# Reading a nanobody interface on a CoA pyrophosphatase, one substitution at a time

## The surface and the starting binder

The target is a coenzyme A pyrophosphatase from an unclassified member of the Elusimicrobiota. The binder, a nanobody, covered a patch built from strands and the loops beside them. One strand, Q142 to W146, ran through the middle, offering its backbone as well as the ring of Y143. Around it lay a loop from A132 to N139, which included T135 and F137, a neighboring strand with Q50 and R55, and three acids: E58, D177 and E179. The patch therefore mixed aromatic, polar and charged features.

Target sequence: MGDRPPFFWENDPVALEHIRSRLALIPARDEDAEGAYEAGVALLIAPGPQILLIRRAEHPADPWSGQIAFPGGGREACDSDLLATAIRETAEETGVTLSTGSLLGRLDDFRPRRPSLPDVLIRPFVFGLDAAVQTSFSNEVQYCLWTPLRRLTGSRGEREIEIRGSLLKTPSCLAGDGEVVWGITYRILSELFEKLGPVFP

Starting binder sequence: DVQLQASGGGSVQAGGSLRLSCVASQNIELIQAMGWYRQVPGSQRERVALINRGKPDYAGSVEGRFTISRDNAKNSIYLQMNNLKPEDSAVYYCRAISNNSYWGQGTQVTVSS

The two are predicted to dock like this:
């Protein structure tokens, strides 16, 4: 038995059905929003396996300015539910058009309960794509980047991150050289990896 | 694939200036973002500046001193580095982001006090 499971997903589209099965076995938990701002985010998985991440635009008033994140955003009146939010925001931010037919499942609602963060309920949805499709971007993101899952899992650790002028050690991983994934995005990634199981890259 | 050729590094005294250049093998109007990162031995690469079709974005430590620009006709980006400090000494890397991330060869910048 080796230290690393084989990458059965690199050239095998059957891997998307494995993800669907794993997510179906562990039903996602709902949380009550009770006045929280509601957000939907999209985890786009493609062969490699890879996941699509964005870098948020720099904005002085944005508490998540410049961070690596999933596509997504806040619910608007036009959204019938948070799945619709995730699909709309993904198209706006990345140019990728998702359909409900691409949905593999979802992860638990996450509502951070920290005084320094806005009161938000985040609902993550997992989508499977046949390829790492071409992206475009809007003024709301600096770029979109298909990131190998092995890079994220292989770089887990603690790092000092500058947060509002202070250095804090926090759990994190790397999307690439110079791109640290931490906070809410790291928390959601960790849940994904746990639910997909030990043979996942 | 995007191939990148970086140049313009060298040695200068503190307070001096340098201009880095990076030439891409593809039409840079089709590339989502390009920029400069730097690395000292034993550290992670850090973002210095990024440019896409919108406003340039700078690391706080270089804002006001460095200027990134692009020249579409020459498929190039540039980093004008003014008022250089010893802590700016590093290997500087050009990066292009177009679905994937591509890196150029590093160019050494050394700032002496």
């Amino acid at each position: 038995m080796g230290d690393r499971p084989p990458f059965f997903w690199e050239n095998d589209p059957v891997a998307l059905e494995h993800i669907r099965s794993r997510l179906a076995l562990i039903p996602a938990r709902d949380e009550d929003a009770e006045g929280a701002y509601e957000a939907g985010v999209a985890l786009l998985i493609a062969p490699g396996p890879q996941i699509l991440l964005i870098r948020r635009a720099e904005h002085p008033a944005d508490p998540w300015s410049g961070q690596i994140a999933f596509p997504g955003g806040g619910r608007e009146a036009c959204d019938s539910d948070l799945l619709a939010t995730a699909i709309r925001e993904t198209a706006e931010e990345t140019g990728v058009t998702l359909s409900t037919g691409s949905l593999l499942g979802r992860l638990d609602d996450f509502r951070p309960r920290r005084p320094s963060l806005p009161d938000v309920l985040i609902r993550p949805f997992v989508f499977g794509l046949d390829a790492a499709v071409q992206t475009s971007f809007s003024n709301e993101v600096q770029y979109c980047l298909w990131t190998p899952l092995r890079r994220l899992t292989g770089s887990r650790g603690e790092r000092e991150i500058e947060i509002r002028g202070s250095l804090l050690k926090t759990p994190s991983c790397l999307a690439g050289d110079g791109e640290v994934v931490w906070g809410i995005t790291y928390r959601i990634l960790s849940e994904l990896f746990e639910k997909l199981g030990p043979v996942f890259p | 694939d995007v191939q990148l050729q970086a140049s313009g590094g060298g040695s200068v005294q503190a307070g001096g200036s340098l201009r880095l250049s990076c030439v891409a093998s593809q039409n840079i109007e089709l590339i989502q973002a390009m920029g400069w990162y730097r690395q000292v031995p034993g550290s992670q690469r850090e973002r210095v500046a990024l440019i896409n079709r919108g406003k340039p974005d700078y690391a706080g430590s270089v804002e006001g001193r460095f200027t990134i620009s692009r020249d579409n006709a020459k498929n190039s980006i540039y980093l004008q580095m003014n008022n250089l400090k010893p802590e700016d000494s590093a290997v500087y890397y050009c990066r292009a982001i177009s679905n994937n991330s591509y890196w150029g060869q590093g160019t050494q910048v050394t700032v002496s006090s």

Residues are numbered sequentially along each chain. In the starting binder, CDR1 supplied Q32, which hydrogen-bonded to T135 and to the backbone of C144, and A33, which sat against Y143. L50 in CDR2 and I97 in CDR3 also touched Y143. R95 in CDR3 formed a salt bridge with E179, while framework R47 paired with E58 and D57 in CDR2 paired with R55.

No binding was ever measured here: the structures and the verdicts alike are computed. Each candidate was compared with the incumbent, the best design up to that point.

## N99G

The first candidate changed N99, in CDR3, to glycine. Predicted binding was stronger, and G99 entered the incumbent. The asparagine had hydrogen-bonded to T135, both side chain and backbone, and had packed against Q134 and W146. Glycine gave up those side-chain contacts but kept backbone pairing with W146 and added pairing with C144. R47 also lost its salt bridge with E58. On balance, the contacts do not explain the gain.

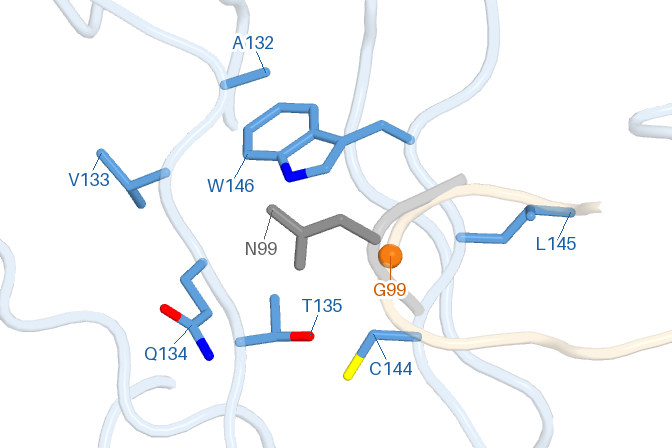
N99G beside target residues A132, V133, Q134, T135, C144, L145 and W146, with the old side chain in gray, the new one in orange and the target in blue. Here and below, any dashes link polar atoms that lie close in one sampled model; only those that persist from model to model count as bonds in the text.

## R95L

Next, R95 in CDR3 became leucine. The predicted effect was strongly negative, so R95 stayed. In the incumbent this arginine made a salt bridge with the target's E179 and a hydrogen bond to the backbone of D177. The model could not place the leucine variant reliably, so its new contacts are unknown. A likely reason for the loss is that an uncharged side chain cannot pair with an acid.

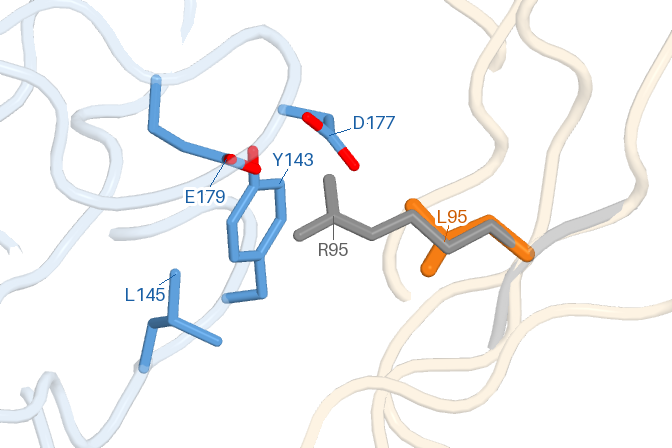
R95L laid onto the earlier design's pose, near target residues Y143, L145, D177 and E179.

## I31L + Q32F + N52V

This candidate joined two CDR1 substitutions, I31L and Q32F, to N52V in CDR2. It was expected to hurt binding badly, and the incumbent stood. Q32 had been the busiest of the three, hydrogen-bonding to T135 and to the backbone of S136 and C144; I31 and N52 had only marginal contact with F137 and Q142. Phenylalanine and valine cannot replace polar side-chain hydrogen bonds, which may have contributed, but the three changes were never separated and the new pose was unreliable.

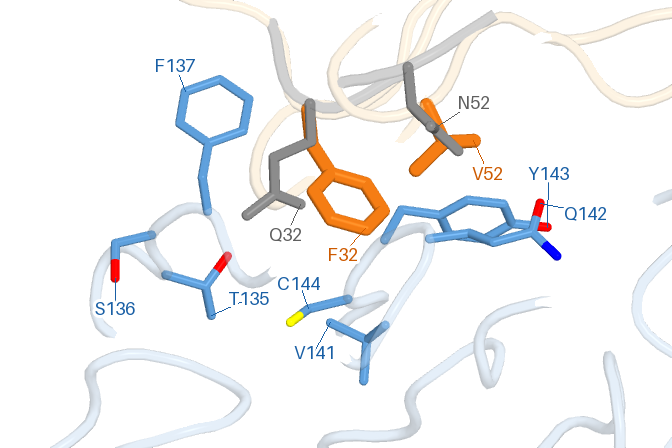
Q32F and N52V laid onto the earlier design's pose, near target residues T135, S136, F137, V141, Q142, Y143 and C144.

## R95H

Position 95 was then given histidine. Predicted binding was again far weaker, and the arginine was retained. The interaction at stake was the same: a salt bridge with E179 and a hydrogen bond to the backbone of D177. Histidine is shorter than arginine and often uncharged at neutral pH, so it was probably a poor substitute beside these acids. No trustworthy placement was available to check this.

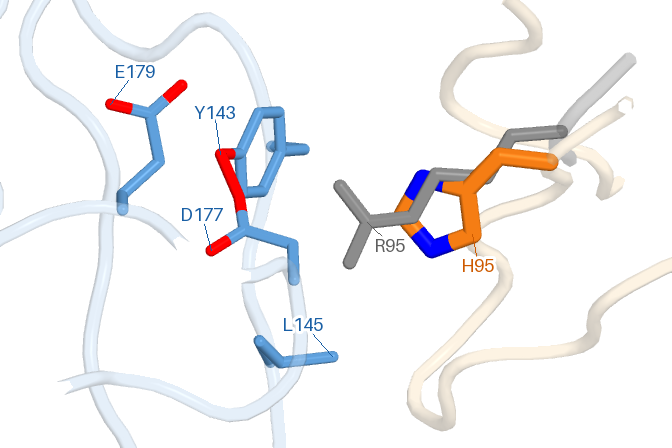
R95H near target residues Y143, L145, D177 and E179.

## R53S

In CDR2, R53 was replaced by serine. The candidate fell far behind the incumbent in predicted binding and was dropped. R53 had rested against the ring of the target's F137. Serine is much smaller, so it probably could not cover that ring, though the model gave no dependable view of the variant.

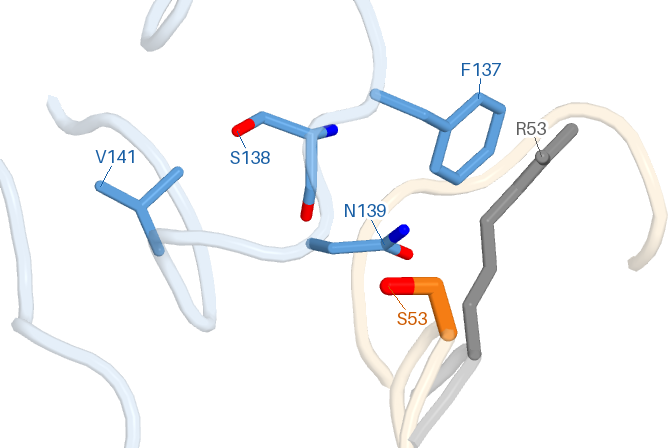
R53S laid onto the earlier design's pose, near target residues F137, S138, N139 and V141.

## N100Y

At the next CDR3 position, N100 became tyrosine. The predicted effect was positive, and Y100 joined G99 in the incumbent. The asparagine had made no steady contact with the target. The tyrosine packed against W146 and Q50 and also hydrogen-bonded to Q50. Its aromatic ring and polar hydroxyl plausibly suited a site that pairs an aromatic residue with a polar one.

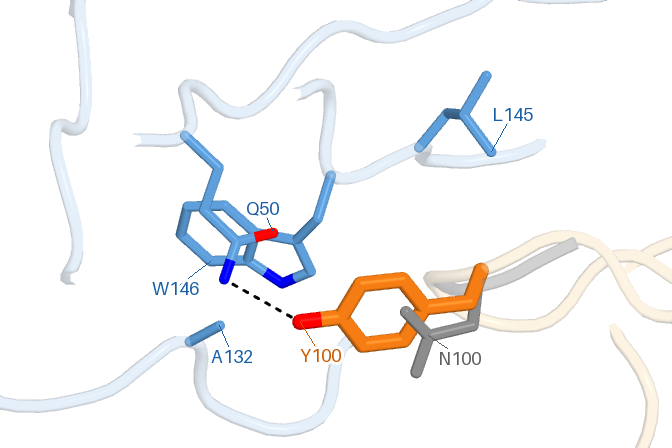
N100Y near target residues Q50, A132, L145 and W146.

## G99E

Glycine 99 was now changed to glutamate. This was expected to hurt, and by a large margin, so the glycine remained. G99 had contributed backbone hydrogen bonds with C144 and W146 and no side chain at all. Glutamate brought both length and negative charge to this close-packed spot, and either may have been unwelcome. The variant's own contacts could not be read with confidence.

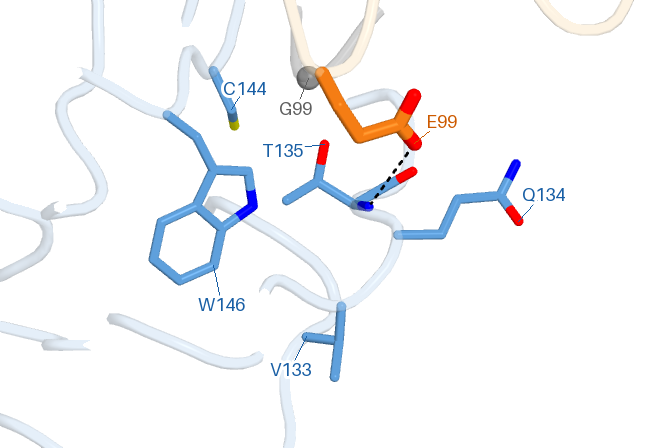
G99E near target residues V133, Q134, T135, C144 and W146.

## D57S + R95Y + Y100L

Three substitutions came together here: D57S in CDR2, with R95Y and Y100L in CDR3. Predicted binding was much weaker, and none was kept. D57 had sat near E58, a like charge; R95 had held E179; Y100 had hydrogen-bonded to Q50 and packed on W146. Tyrosine lacks arginine's positive charge and leucine lacks tyrosine's hydroxyl, so both CDR3 contacts were probably compromised. The blame cannot be divided among the three.

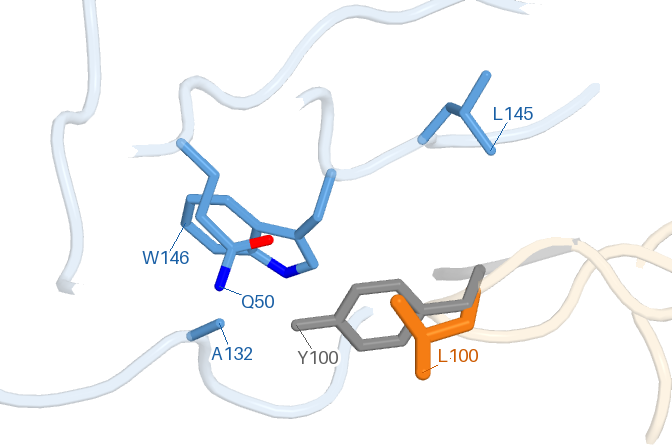
Y100L laid onto the earlier design's pose, near target residues Q50, A132, L145 and W146.

## R95L, now beside Y100

The leucine seen earlier was tried again at position 95, this time with Y100 present. The predicted effect was once more strongly negative, and R95 stayed. Now the contacts could be read: L95 made only slight contact with D177, and the salt bridge with E179 was gone. New contacts from framework residues Y37 and Q44 did not compensate. The lost charge pairing remains the simplest explanation.

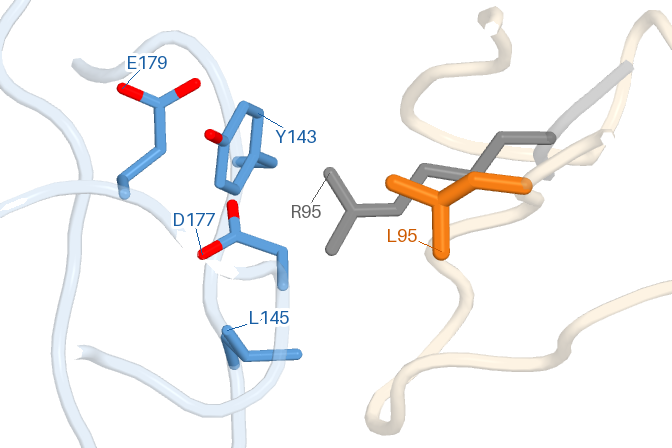
R95L near target residues Y143, L145, D177 and E179.

## S101L

S101, in CDR3, was replaced by leucine. Predicted binding dropped sharply, and the serine was kept. This is an instructive case, because the substituted residue itself gained contact: S101 had only grazed L145, whereas L101 packed on L145, G176 and D177. Meanwhile R95 lost its salt bridge with E179, and G99 lost its backbone pairing with C144. The larger side chain may have disturbed its neighbors.

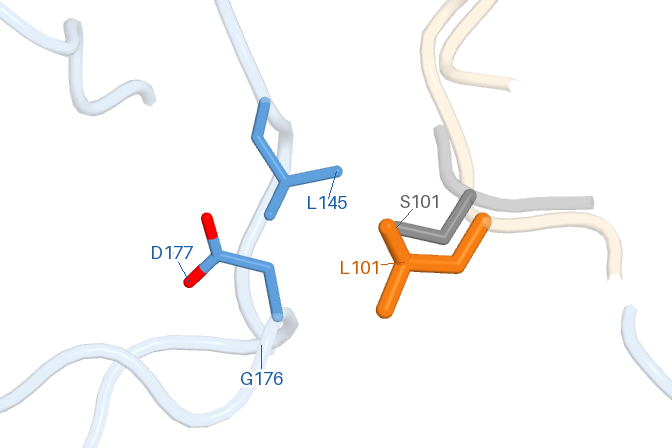
S101L near target residues L145, G176 and D177.

## I31F + D57T + I97E

This candidate combined I31F in CDR1, D57T in CDR2 and I97E in CDR3. It was predicted to bind far more weakly, leaving the incumbent unchanged. I97 had packed on the ring of Y143, while I31 and D57 had offered little favorable contact. Putting a charged glutamate where a greasy isoleucine met an aromatic ring seems a probable cost, but the trial did not isolate it.

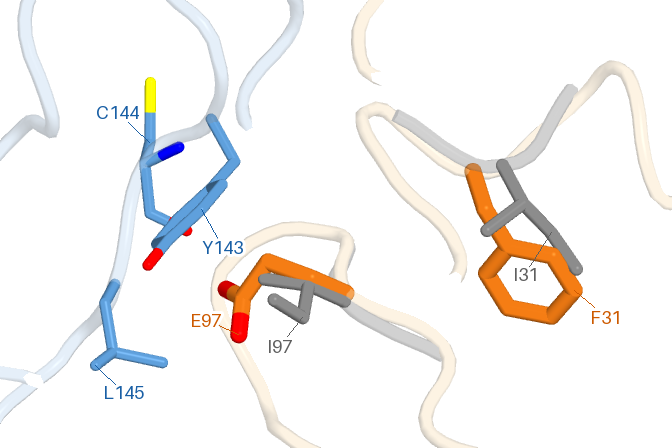
I97E and I31F laid onto the earlier design's pose, near target residues Y143, C144 and L145.

## N52Y + I97L + S101T

Here N52Y in CDR2 was paired with two CDR3 substitutions, I97L and S101T. The combination was expected to hurt greatly and was set aside. N52 had lightly touched Q142, I97 had packed on Y143, and S101 had grazed L145. Two of the swaps were chemically mild, and with no reliable pose the contacts do not show what went wrong.

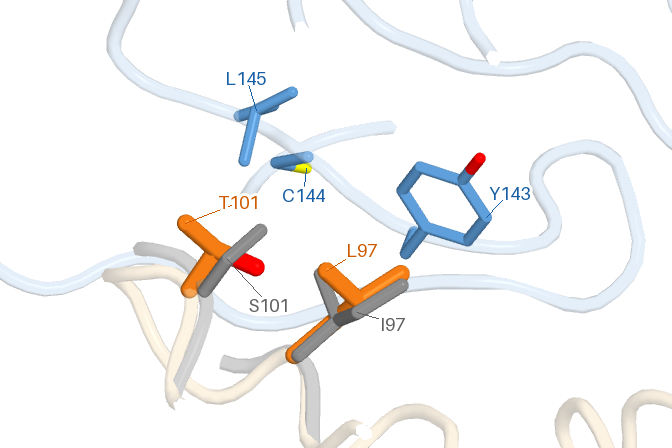
I97L and S101T laid onto the earlier design's pose, near target residues Y143, C144 and L145.

## G99A + Y100K + S101P

Three neighboring CDR3 residues changed at once: G99A, Y100K and S101P. Predicted binding was far weaker, so all three reverted. The incumbent's Y100 had packed on W146 and hydrogen-bonded to Q50, and lysine has no aromatic ring to offer that tryptophan. Proline also restricts a backbone. Either could have mattered, but the candidate cannot say which did.

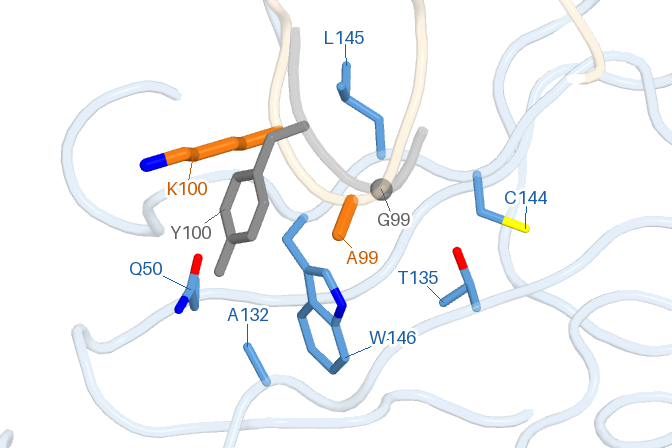
G99A and Y100K laid onto the earlier design's pose, near target residues Q50, A132, T135, C144, L145 and W146.

## A33F

In CDR1, A33 became phenylalanine. The predicted effect was negative and large, and alanine stayed. A33 had packed neatly on the target's Y143. Two aromatic rings can stack well, but only where there is space; here the much bulkier side chain probably did not fit. Its pose was too uncertain to confirm that.

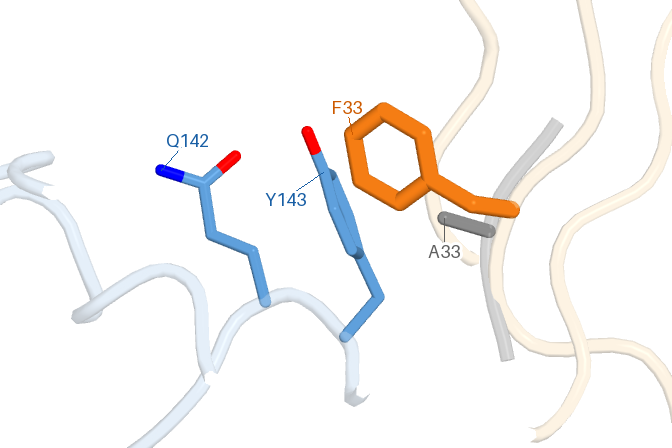
A33F near target residues Q142 and Y143.

## G54Y + D57Y + G99N

The last candidate placed tyrosines at 54 and 57 in CDR2 and returned position 99 to asparagine. Predicted binding was far stronger, and all three were adopted. G54 had made no steady contact; Y54 packed on F137, S138 and N139. D57 had sat near the like-charged E58; Y57 packed on E58 and Q142. N99 regained its hydrogen bonds to T135 and its packing on Q134 and W146. The added aromatic surface and the removal of a like charge probably helped, but the shares cannot be separated.

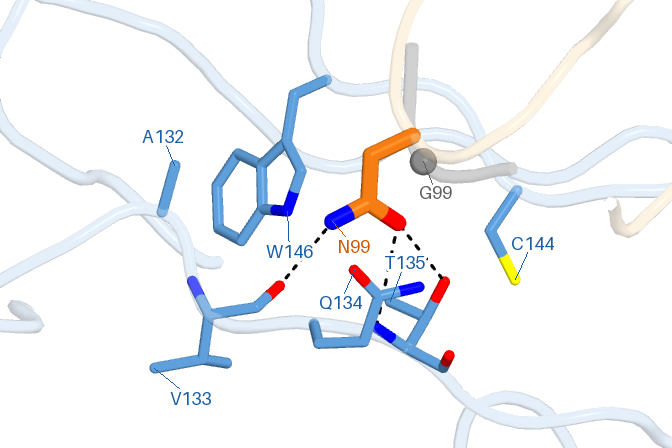
G99N near target residues A132, V133, Q134, T135, C144 and W146.

## The best design

This last candidate was the overall best, with predicted binding far stronger than the starting binder's. It differed from the start by G54Y, D57Y and N100Y, since position 99 had come back to asparagine.

Final binder sequence: DVQLQASGGGSVQAGGSLRLSCVASQNIELIQAMGWYRQVPGSQRERVALINRYKPYYAGSVEGRFTISRDNAKNSIYLQMNNLKPEDSAVYYCRAISNYSYWGQGTQVTVSS

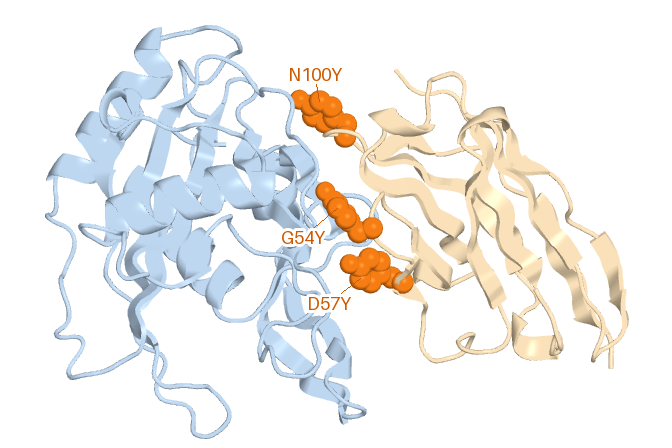
The whole final complex, with the target in pale blue, the binder in pale orange and the side chains that differ from the start as orange spheres.

## What this target wants from a binder

The predictions favored a positive charge at position 95, facing E179. Leucine failed there twice and histidine once, each as a single substitution, so arginine is the firmest lesson. R53 also looked worth keeping against F137, since serine alone was far worse.

Around Y143, the favored binder surface was small and greasy: A33, L50 and I97. Phenylalanine at 33 was clearly disfavored; the case against changing I97 is weaker, because its substitutions always came with others. Polar Q32, which reached T135 and the backbone of C144, deserves similar, provisional respect.

Tyrosine at 100 was favored on its own, beside Q50 and W146. Tyrosines at 54 and 57 were favored as part of a set, over F137 to N139 and over E58 and Q142. Position 99 depended on context: glycine was preferred at first, yet asparagine belonged to the best design. Glutamate there was strongly disfavored.

The main things to avoid, then, were losing the charge at 95, adding bulk at 33 or 101, and placing an acid at 99. S101L adds a caution: more contact at one residue did not mean stronger predicted binding when neighboring contacts were lost.